Let me begin with the starting design, a 94-residue minibinder whose three helices and a loop lay against a DUF2059 domain-containing protein.

The target: MNKIKLFITLIAISTIIFSQNDQINSKPNAISVYWRTLNPNEKEIFLFSYLTQVYDTHQKMIKDIGYGDITTWYYDNRAELIYGIFDEVNQKDMKEFIGWIDEYYRHDEFSGNSFDDALSFAYRFQQASGETIWEKYENLKFGKIKPKN

The starting binder: MSKKEKDRSEEIVIRYLEIALKLIDFFLDNPDFFSNDVPQELFNKALSLIEDYEEFSEEMEKSGDPEAQILLKIFESQLEEIIENKIELKKKSD

Predicted complex (target, then binder):
């Protein structure tokens, strides 16, 4: 806790000092801009690291506090999506899934959105019916990904 | 533990998890936060999230709930790892 606050405070002070001269011409880097700087192999490493951290966190919660309301909350609010993606990635080429993340961030209206939003889109888009982007998009609008329980 | 005490303890933990996840997501969504010029608005958002995190983590510590202490360690470790990776990605020079 103190280490986290101390690091953030010290780094932020340094960043403010440097950025005052460039603030006028600079914009914050969004995750979409960072993602575009990665080559395909780097994208795979970043994605796998992200998925593994969520998976490992959930597994550690199960181990350390068991299957209770809190661990279930974390599953429902974070880990369920990641498990679904991890299962898809293990069964299919990770490059296709990354391609859907690329497609999400190609749209200017999504370029400021979180990586978690991009993952949710890519997961739903990959599961949508259709052979073309247009077919998948139309099927997403009409809820043809999964039947509702 | 009474139903009332369980519900209160759960509420404290859920609030902490929500802010911890928001802080984690903030740094994952701003991977160059420590390496580049940062607009004042983004810096103020980071400070606001950190202040909320500190408040809720203190409540977790003071709750006396053993599960809260375990969860604190799990998510503090995750945040430290994320921050250390950002520090290692310092600005490249010459």
């Amino acid at each position: 806790m103190n280490k986290i606050k101390l690091f953030i405070t010290l780094i932020a002070i340094s960043t403010i000092i440097f950025s005052q001269n460039d603030q006028i011409n600079s914009k914050p880097n969004a995750i979409s801009v960072y993602w575009r700087t990665l080559n395909p192999n780097e994208k795979e490493i970043f994605l796998f690291s992200y998925l593994t951290q969520v998976y490992d966190t959930h597994q550690k919660m199960i181990k350390d506090i068991g299957y209770g309301d809190i661990t279930t909350w974390y599953y429902d609010n974070r880990a369920e999506l990641i498990y679904g993606i991890f299962d898809e990635v293990n069964q299919k080429d990770m490059k296709e899934f990354i391609g859907w993340i690329d497609e999400y961030y190609r749209h200017d209206e999504f370029s400021g959105n979180s990586f978690d939003d991009a993952l949710s889109f890519a997961y739903r888009f990959q599961q949508a019916s259709g052979e073309t982007i247009w077919e998948k998009y139309e099927n997403l609008k009409f809820g043809k990904i999964k039947p509702k329980n | 533990m009474s139903k009332k005490e369980k519900d209160r303890s759960e509420e404290i933990v859920i609030r902490y998890l929500e802010i911890a996840l928001k802080l984690i997501d903030f740094f994952l969504d701003n991977p160059d936060f420590f390496s580049n010029d940062v607009p004042q608005e983004l810096f103020n958002k980071a400070l606001s999230l950190i202040e909320d995190y500190e408040e809720f983590s203190e409540e977790m510590e003071k709750s006396g709930d053993p599960e809260a202490q375990i969860l604190l360690k799990i998510f503090e470790s995750q945040l430290e790892e994320i921050i250390e990776n950002k520090i290692e990605l310092k600005k490249k020079s010459d």

The structures and binding effects you will hear about were computed, and none was measured.

The binder's first helix rested I14, L17, E18 and L21 against the target's W73, while binder D25 formed a salt bridge with target R78. The following loop reached the target's I11, I31 and Y34, and the second helix met the target's opening helix. The third helix set largely hydrophobic side chains against target residues from T57 to I65, and against I4, F7 and I8. Each new design was built on the best so far, which I will call the parent sequence.

The first design swapped F to V at position 27, I to V at 70 and F to A at 75. Respectively, the old residues lay against the target's I8, its D64 and I65, and its T57, M61 and Y74. The prediction marked the set as strongly affinity-reducing, with no reliable placement for the binder. Every swap shrank a hydrophobic side chain, so lost packing was a plausible cause.

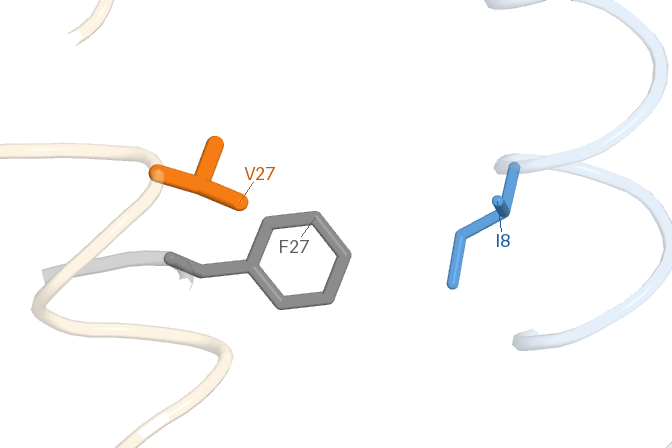
F to V at position 27 beside target I8, with the old side chain gray, the new one orange and the target blue. The close-ups each come from a single predicted structure, whose polar contacts are dashed; the text counts only contacts that most of the models share.

Next came D to L at position 37, Q to A at 40 and Y to F at 53. Binder D37 grazed the target's F18, S19 and S26, Q40 grazed its Q23, and Y53 had no regular partner. Together, the swaps were predicted to destabilize the complex severely. No trustworthy pose emerged, which such faint original contacts did not explain.

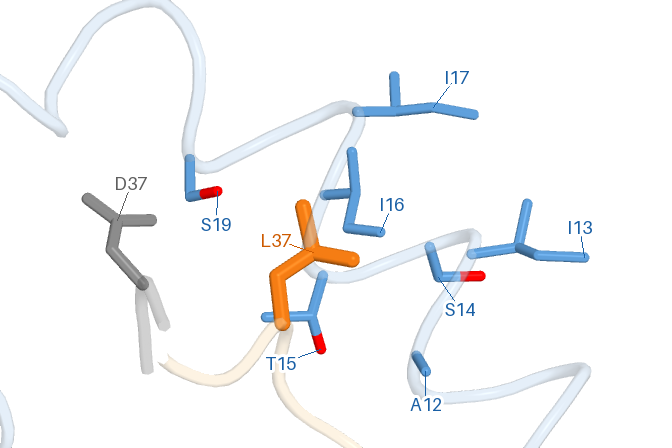
D to L at position 37, with target A12 through I17 and S19.

Then we had L to Y at position 17, I to L at 70 and E to D at 81. Binder L17 rested on target W73 and I70 on target D64 and I65, while E81 made no lasting contact. Modelled association was heavily disfavored relative to the parent sequence, and the binding position was uncertain. Two packing residues had changed shape, so either may have fitted poorly.

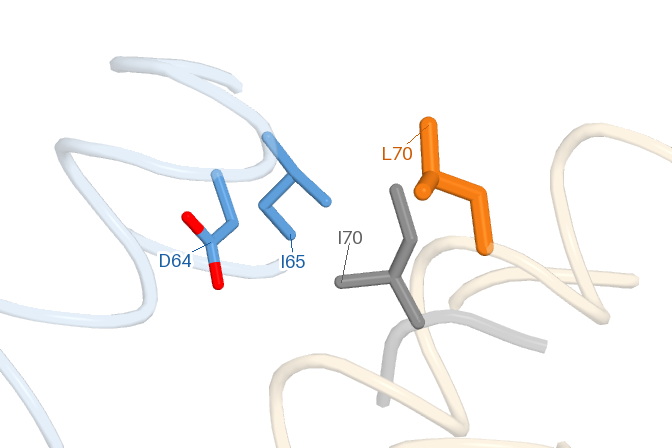
I to L at position 70, with target D64 and I65.

Another design combined F to M at position 34, F to L at 75 and L to I at 79. Binder F34 met target I11, F75 met target T57, M61 and Y74, and L79 met target I4. Its predicted binding was judged far worse, without a dependable pose. All the replacements were hydrophobic, suggesting that shape and size mattered too.

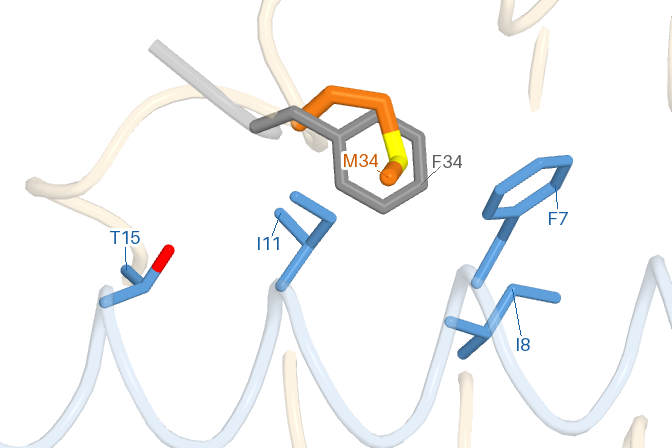
F to M at position 34, with target F7, I8, I11 and T15.

Now consider V to Q at position 38, a loop site that brushed the target's T15 and S19. This swap appeared highly unfavorable to computed binding. The binder sat differently, and its Q38 found no consistent partner. Perhaps the branched valine had helped shape the loop.

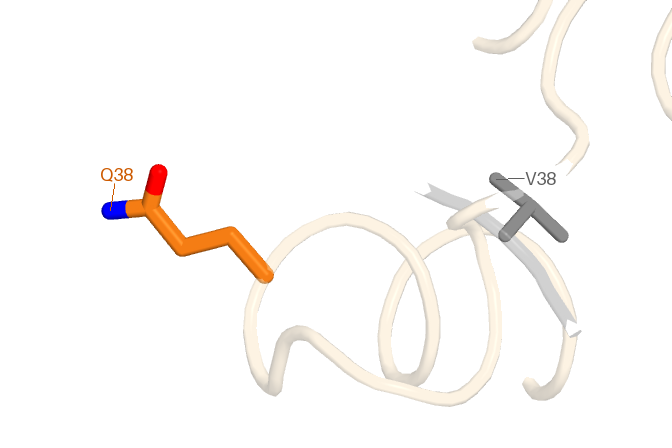
V to Q at position 38, with no target residue near enough to be drawn.

Nearby was N to Q at position 36, where the asparagine had no stable target contact. Predicted affinity stayed near that of the parent sequence, which was kept. The longer Q36 reached target N29, and hydrogen bonds appeared from binder V38's backbone to target S19 and from binder Q78 to target Q53's backbone. Those additions evidently brought little net benefit.

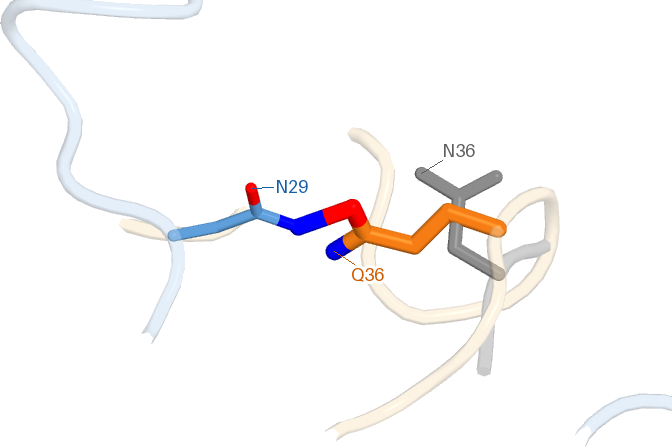
N to Q at position 36, with target N29.

The next swap was P to V at position 39, whose ring had leaned on target P28. It was predicted to be sharply affinity-reducing. The binder took another pose, with V39 making no persistent contact. Proline restricts the backbone, and that stiffness may have positioned the loop.

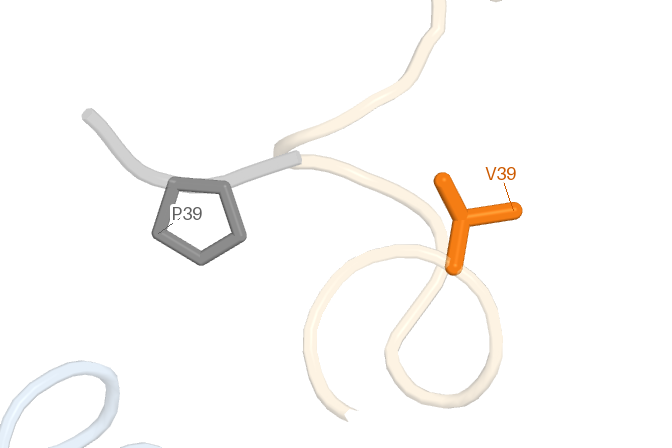
P to V at position 39, with no target residue within drawing range.

We then had I to F at position 14, E to F at 18 and N to D at 30. Binder I14 touched the target's I70 and W73, E18 also touched that W73, and N30 skimmed target N29. In the model, these swaps greatly destabilized the complex, leaving no convincing arrangement. The added rings may have crowded the tryptophan, though the new charge could also have contributed.

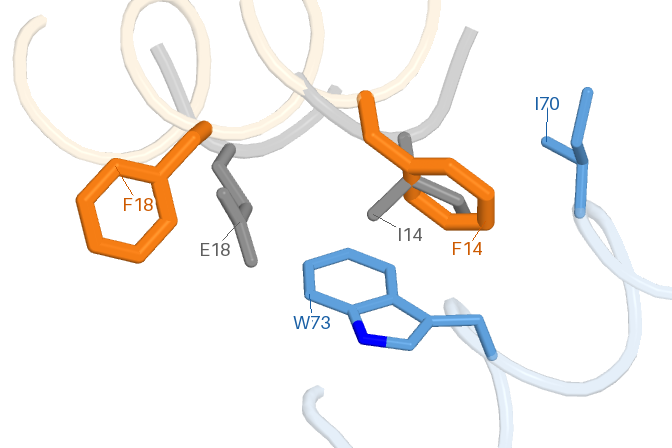
I to F at position 14 and E to F at 18, with target I70 and W73.

The following design carried F to M at position 33, I to V at 74 and I to V at 83. Binder F33 lacked a regular target partner, I74 lay on target K60 and M61, and I83 on target F7 and I8. Predicted association fell far behind the parent sequence, and no pose was credible. Shorter side chains might have loosened the packing, but no single swap could be blamed.

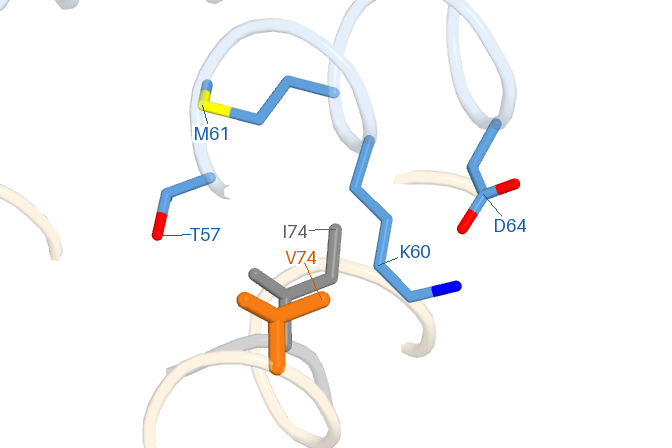
I to V at position 74, with target T57, K60, M61 and D64.

Position 34 returned with F to R, replacing the ring that rested on target I11. Computed binding was judged much worse, and the binder could not be placed with confidence. A charged side chain probably suited this hydrophobic patch poorly. Since the earlier methionine design had also suffered, albeit with other swaps, the ring itself may have mattered.

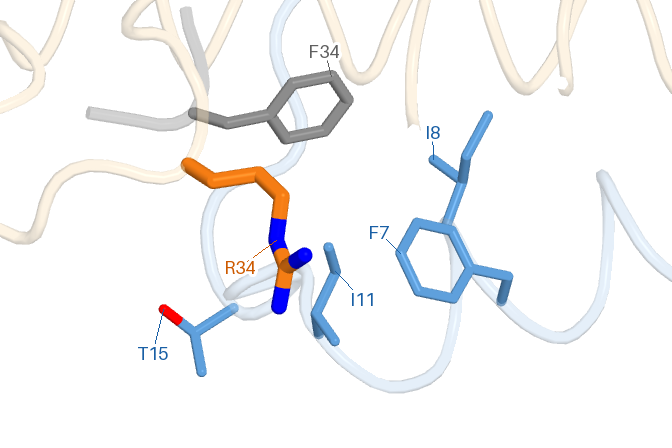
F to R at position 34, with target F7, I8, I11 and T15.

Two residues away came D to Y at position 32, where the aspartate only brushed the target's N29 and Y34. The swap appeared favorable to predicted binding, and this design became the parent sequence. Binder Y32 now pressed against both residues. Its broad ring probably supplied packing surface that the short, charged aspartate could not.

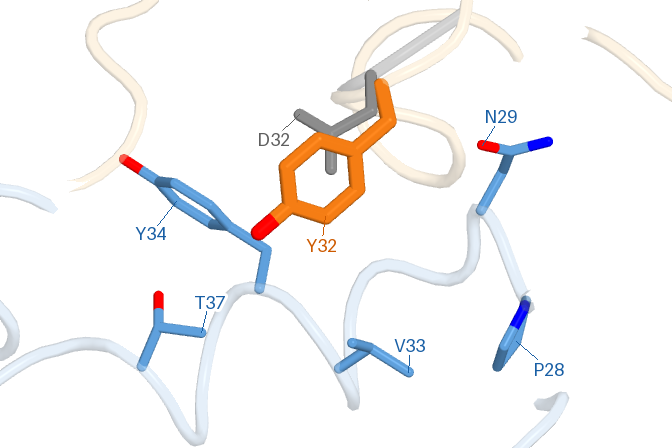
D to Y at position 32, with target P28, N29, V33, Y34 and T37.

I to V at position 74 then came by itself, at a site now resting on target K60. Modelled affinity was roughly retained, and the parent sequence stood. Binder V74 still met K60, although binder F75 lost touch with target M61. This tolerance suggested that the earlier trio's trouble involved position 33 or 83, or the combination.

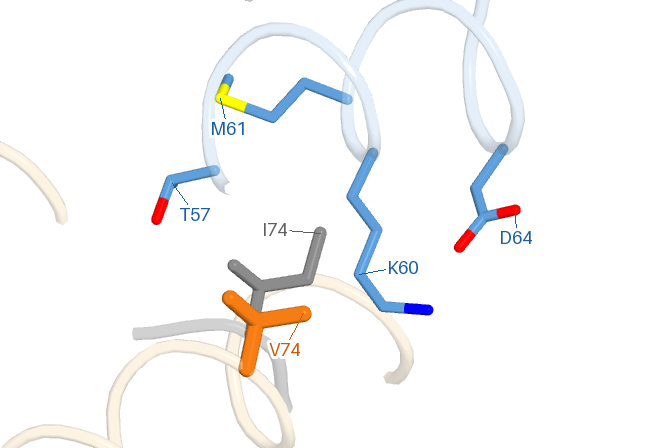
I to V at position 74, with target T57, K60, M61 and D64.

Next were E to K at position 10, L to Q at 17 and L to E at 42. Binder E10 touched target I70 and sat near the similarly charged target D69, while L17 met target W73 and L42 met target N29. The set was computed to be strongly affinity-reducing, with no reliable pose. Lysine could in principle have relieved the repulsion, but making both leucines polar may have cost more.

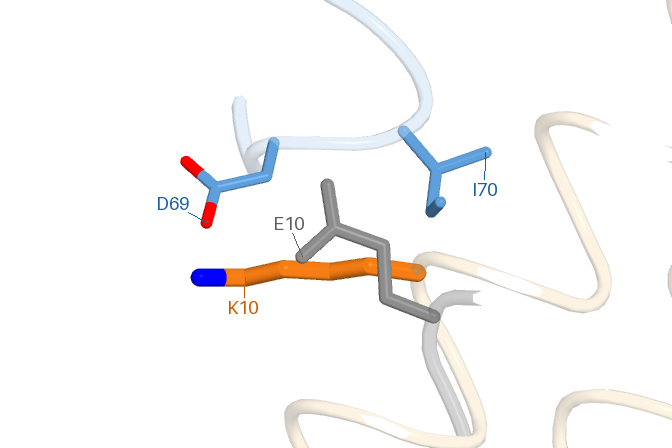
E to K at position 10, with target D69 and I70.

Back in the loop came D to P at position 37, where the aspartate lightly touched the target's Q23 and N29. Predicted stability of the complex was essentially unchanged, so the swap was not carried forward. Binder P37 and P39 both met target I24, and the backbone at 37 hydrogen-bonded to target N29. The loop apparently accommodated proline without profiting from it.

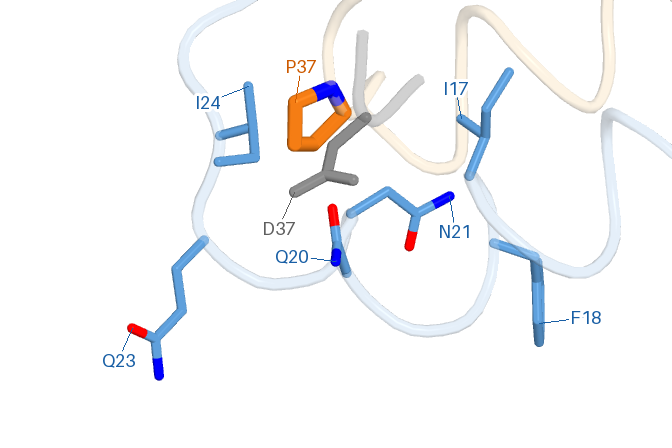
D to P at position 37, with target I17, F18, Q20, N21, Q23 and I24.

Then came P to L at position 31, E to R at 54 and L to M at 89. Binder P31 nestled against target A30, I31 and Y34, E54 formed a salt bridge with target K5, and L89 touched target Y34. Computed association was strongly disfavored against the parent sequence, and the pose was unresolved. Arginine facing lysine and a loop without its proline were both plausible liabilities.

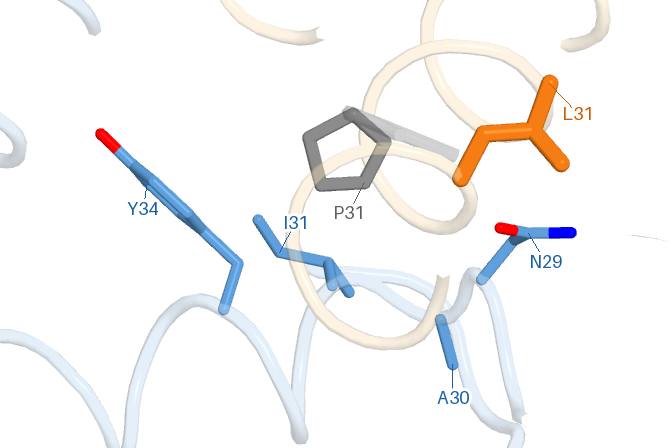
P to L at position 31, with target N29, A30, I31 and Y34.

Another design joined N to D at position 36, F to K at 43 and Q to N at 78. Binder N36 grazed target K27 and N29, F43 lay on target A12, and Q78 touched target Q53 and hydrogen-bonded to target T57. Predicted binding was judged better, making this the new parent sequence.

The pose shifted, with binder K43 lying along target T15, I16 and S19 and hydrogen-bonding to that serine's backbone. Binder D36 just brushed S19, N78 kept the bond to T57, and binder E61 gained a salt bridge with target K5. Lysine's long stem and polar tip may have suited this mixed surface, but the credit belonged to the swaps jointly.

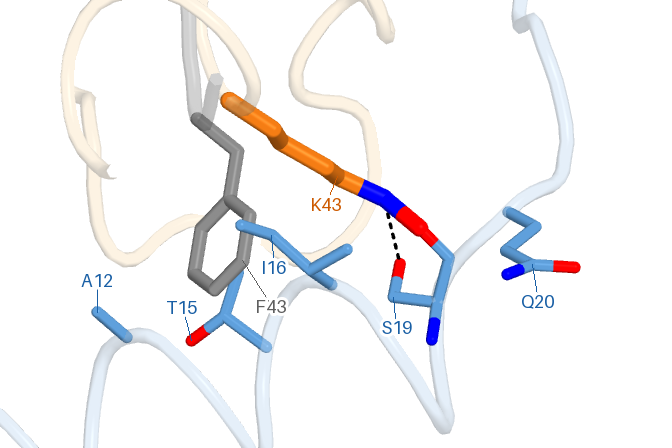
F to K at position 43, with target A12, T15, I16, S19 and Q20.

On this background came D to P at position 37 again, with the aspartate now resting on target S26 and bonding to it through the backbone. It seemed about inconsequential for modelled binding, and the parent sequence remained. The pose moved, and P37 met target Q23 and S26. Binder F33 and K43 reached target I17, F34 traded target I11 for I13, and the salt bridge from binder E61 to target K5 vanished. Gains and losses may have cancelled.

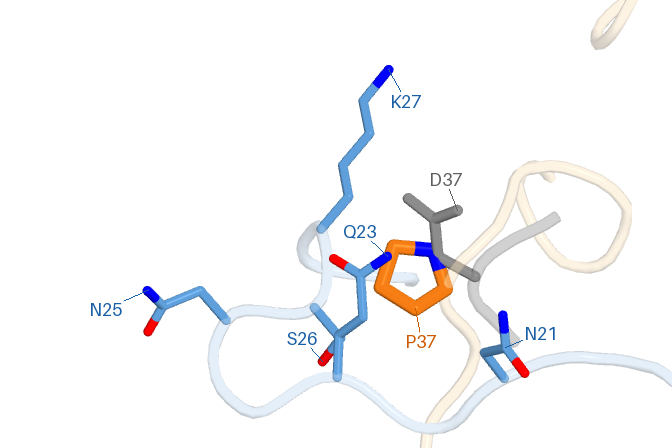
D to P at position 37, with target N21, Q23, N25, S26 and K27.

We then had P to K at position 31, E to D at 67 and I to F at 87. Binder P31 contacted target A30, I31 and Y34, E67 contacted target I65, and I87 contacted target F7. Predicted affinity was greatly diminished versus the parent sequence. Binder K31 held only Y34, D67 kept I65, and F87 met target S49 instead of F7. Binder L28, Y32 and L89 lost the target's F115, V33 and Y34, respectively. Removing the proline may again have disturbed the loop, though it was never replaced alone.

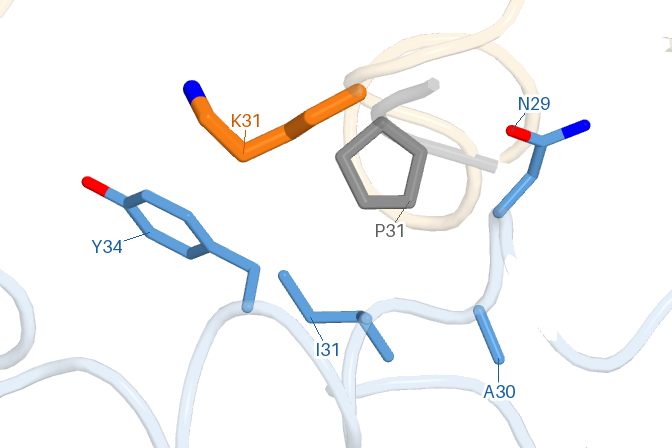
P to K at position 31, with target N29, A30, I31 and Y34.

The best design overall therefore carried D to Y at position 32, N to D at 36, F to K at 43 and Q to N at 78. It was predicted to bind far better than the start, with a confidently modelled interface.

Its sequence: MSKKEKDRSEEIVIRYLEIALKLIDFFLDNPYFFSDDVPQELKNKALSLIEDYEEFSEEMEKSGDPEAQILLKIFESNLEEIIENKIELKKKSD

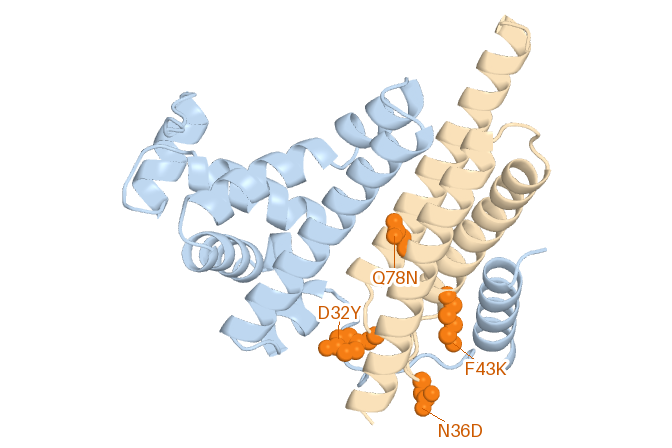
The final complex, with the target pale blue, the binder pale orange and side chains differing from the start as orange spheres.

So what did this target want? The predictions favored tyrosine at binder position 32, against target N29, V33 and Y34, together with F34 on target I11, and V38 and P39 in the loop. As a group, they favored D36, N78 bonding to target T57, and K43 along target T15, I16 and S19.

The favored design also kept hydrophobic binder residues I14, L17 and L21 around target W73, P31 against target I31 and Y34, and I70, L71 and F75 across the target's T57 to I65 stretch. Acidic binder residues D25 and E61 faced target R78 and K5. These were supported only by grouped swaps or by the modelled contacts.

Glutamine at 36, proline at 37 and valine at 74 made little predicted difference. The predictions argued most directly against arginine at 34, glutamine at 38 and valine at 39. More tentatively, they argued against replacing the binder's P31, shrinking its F75, crowding the target's W73 or facing the target's K5 with a positive charge.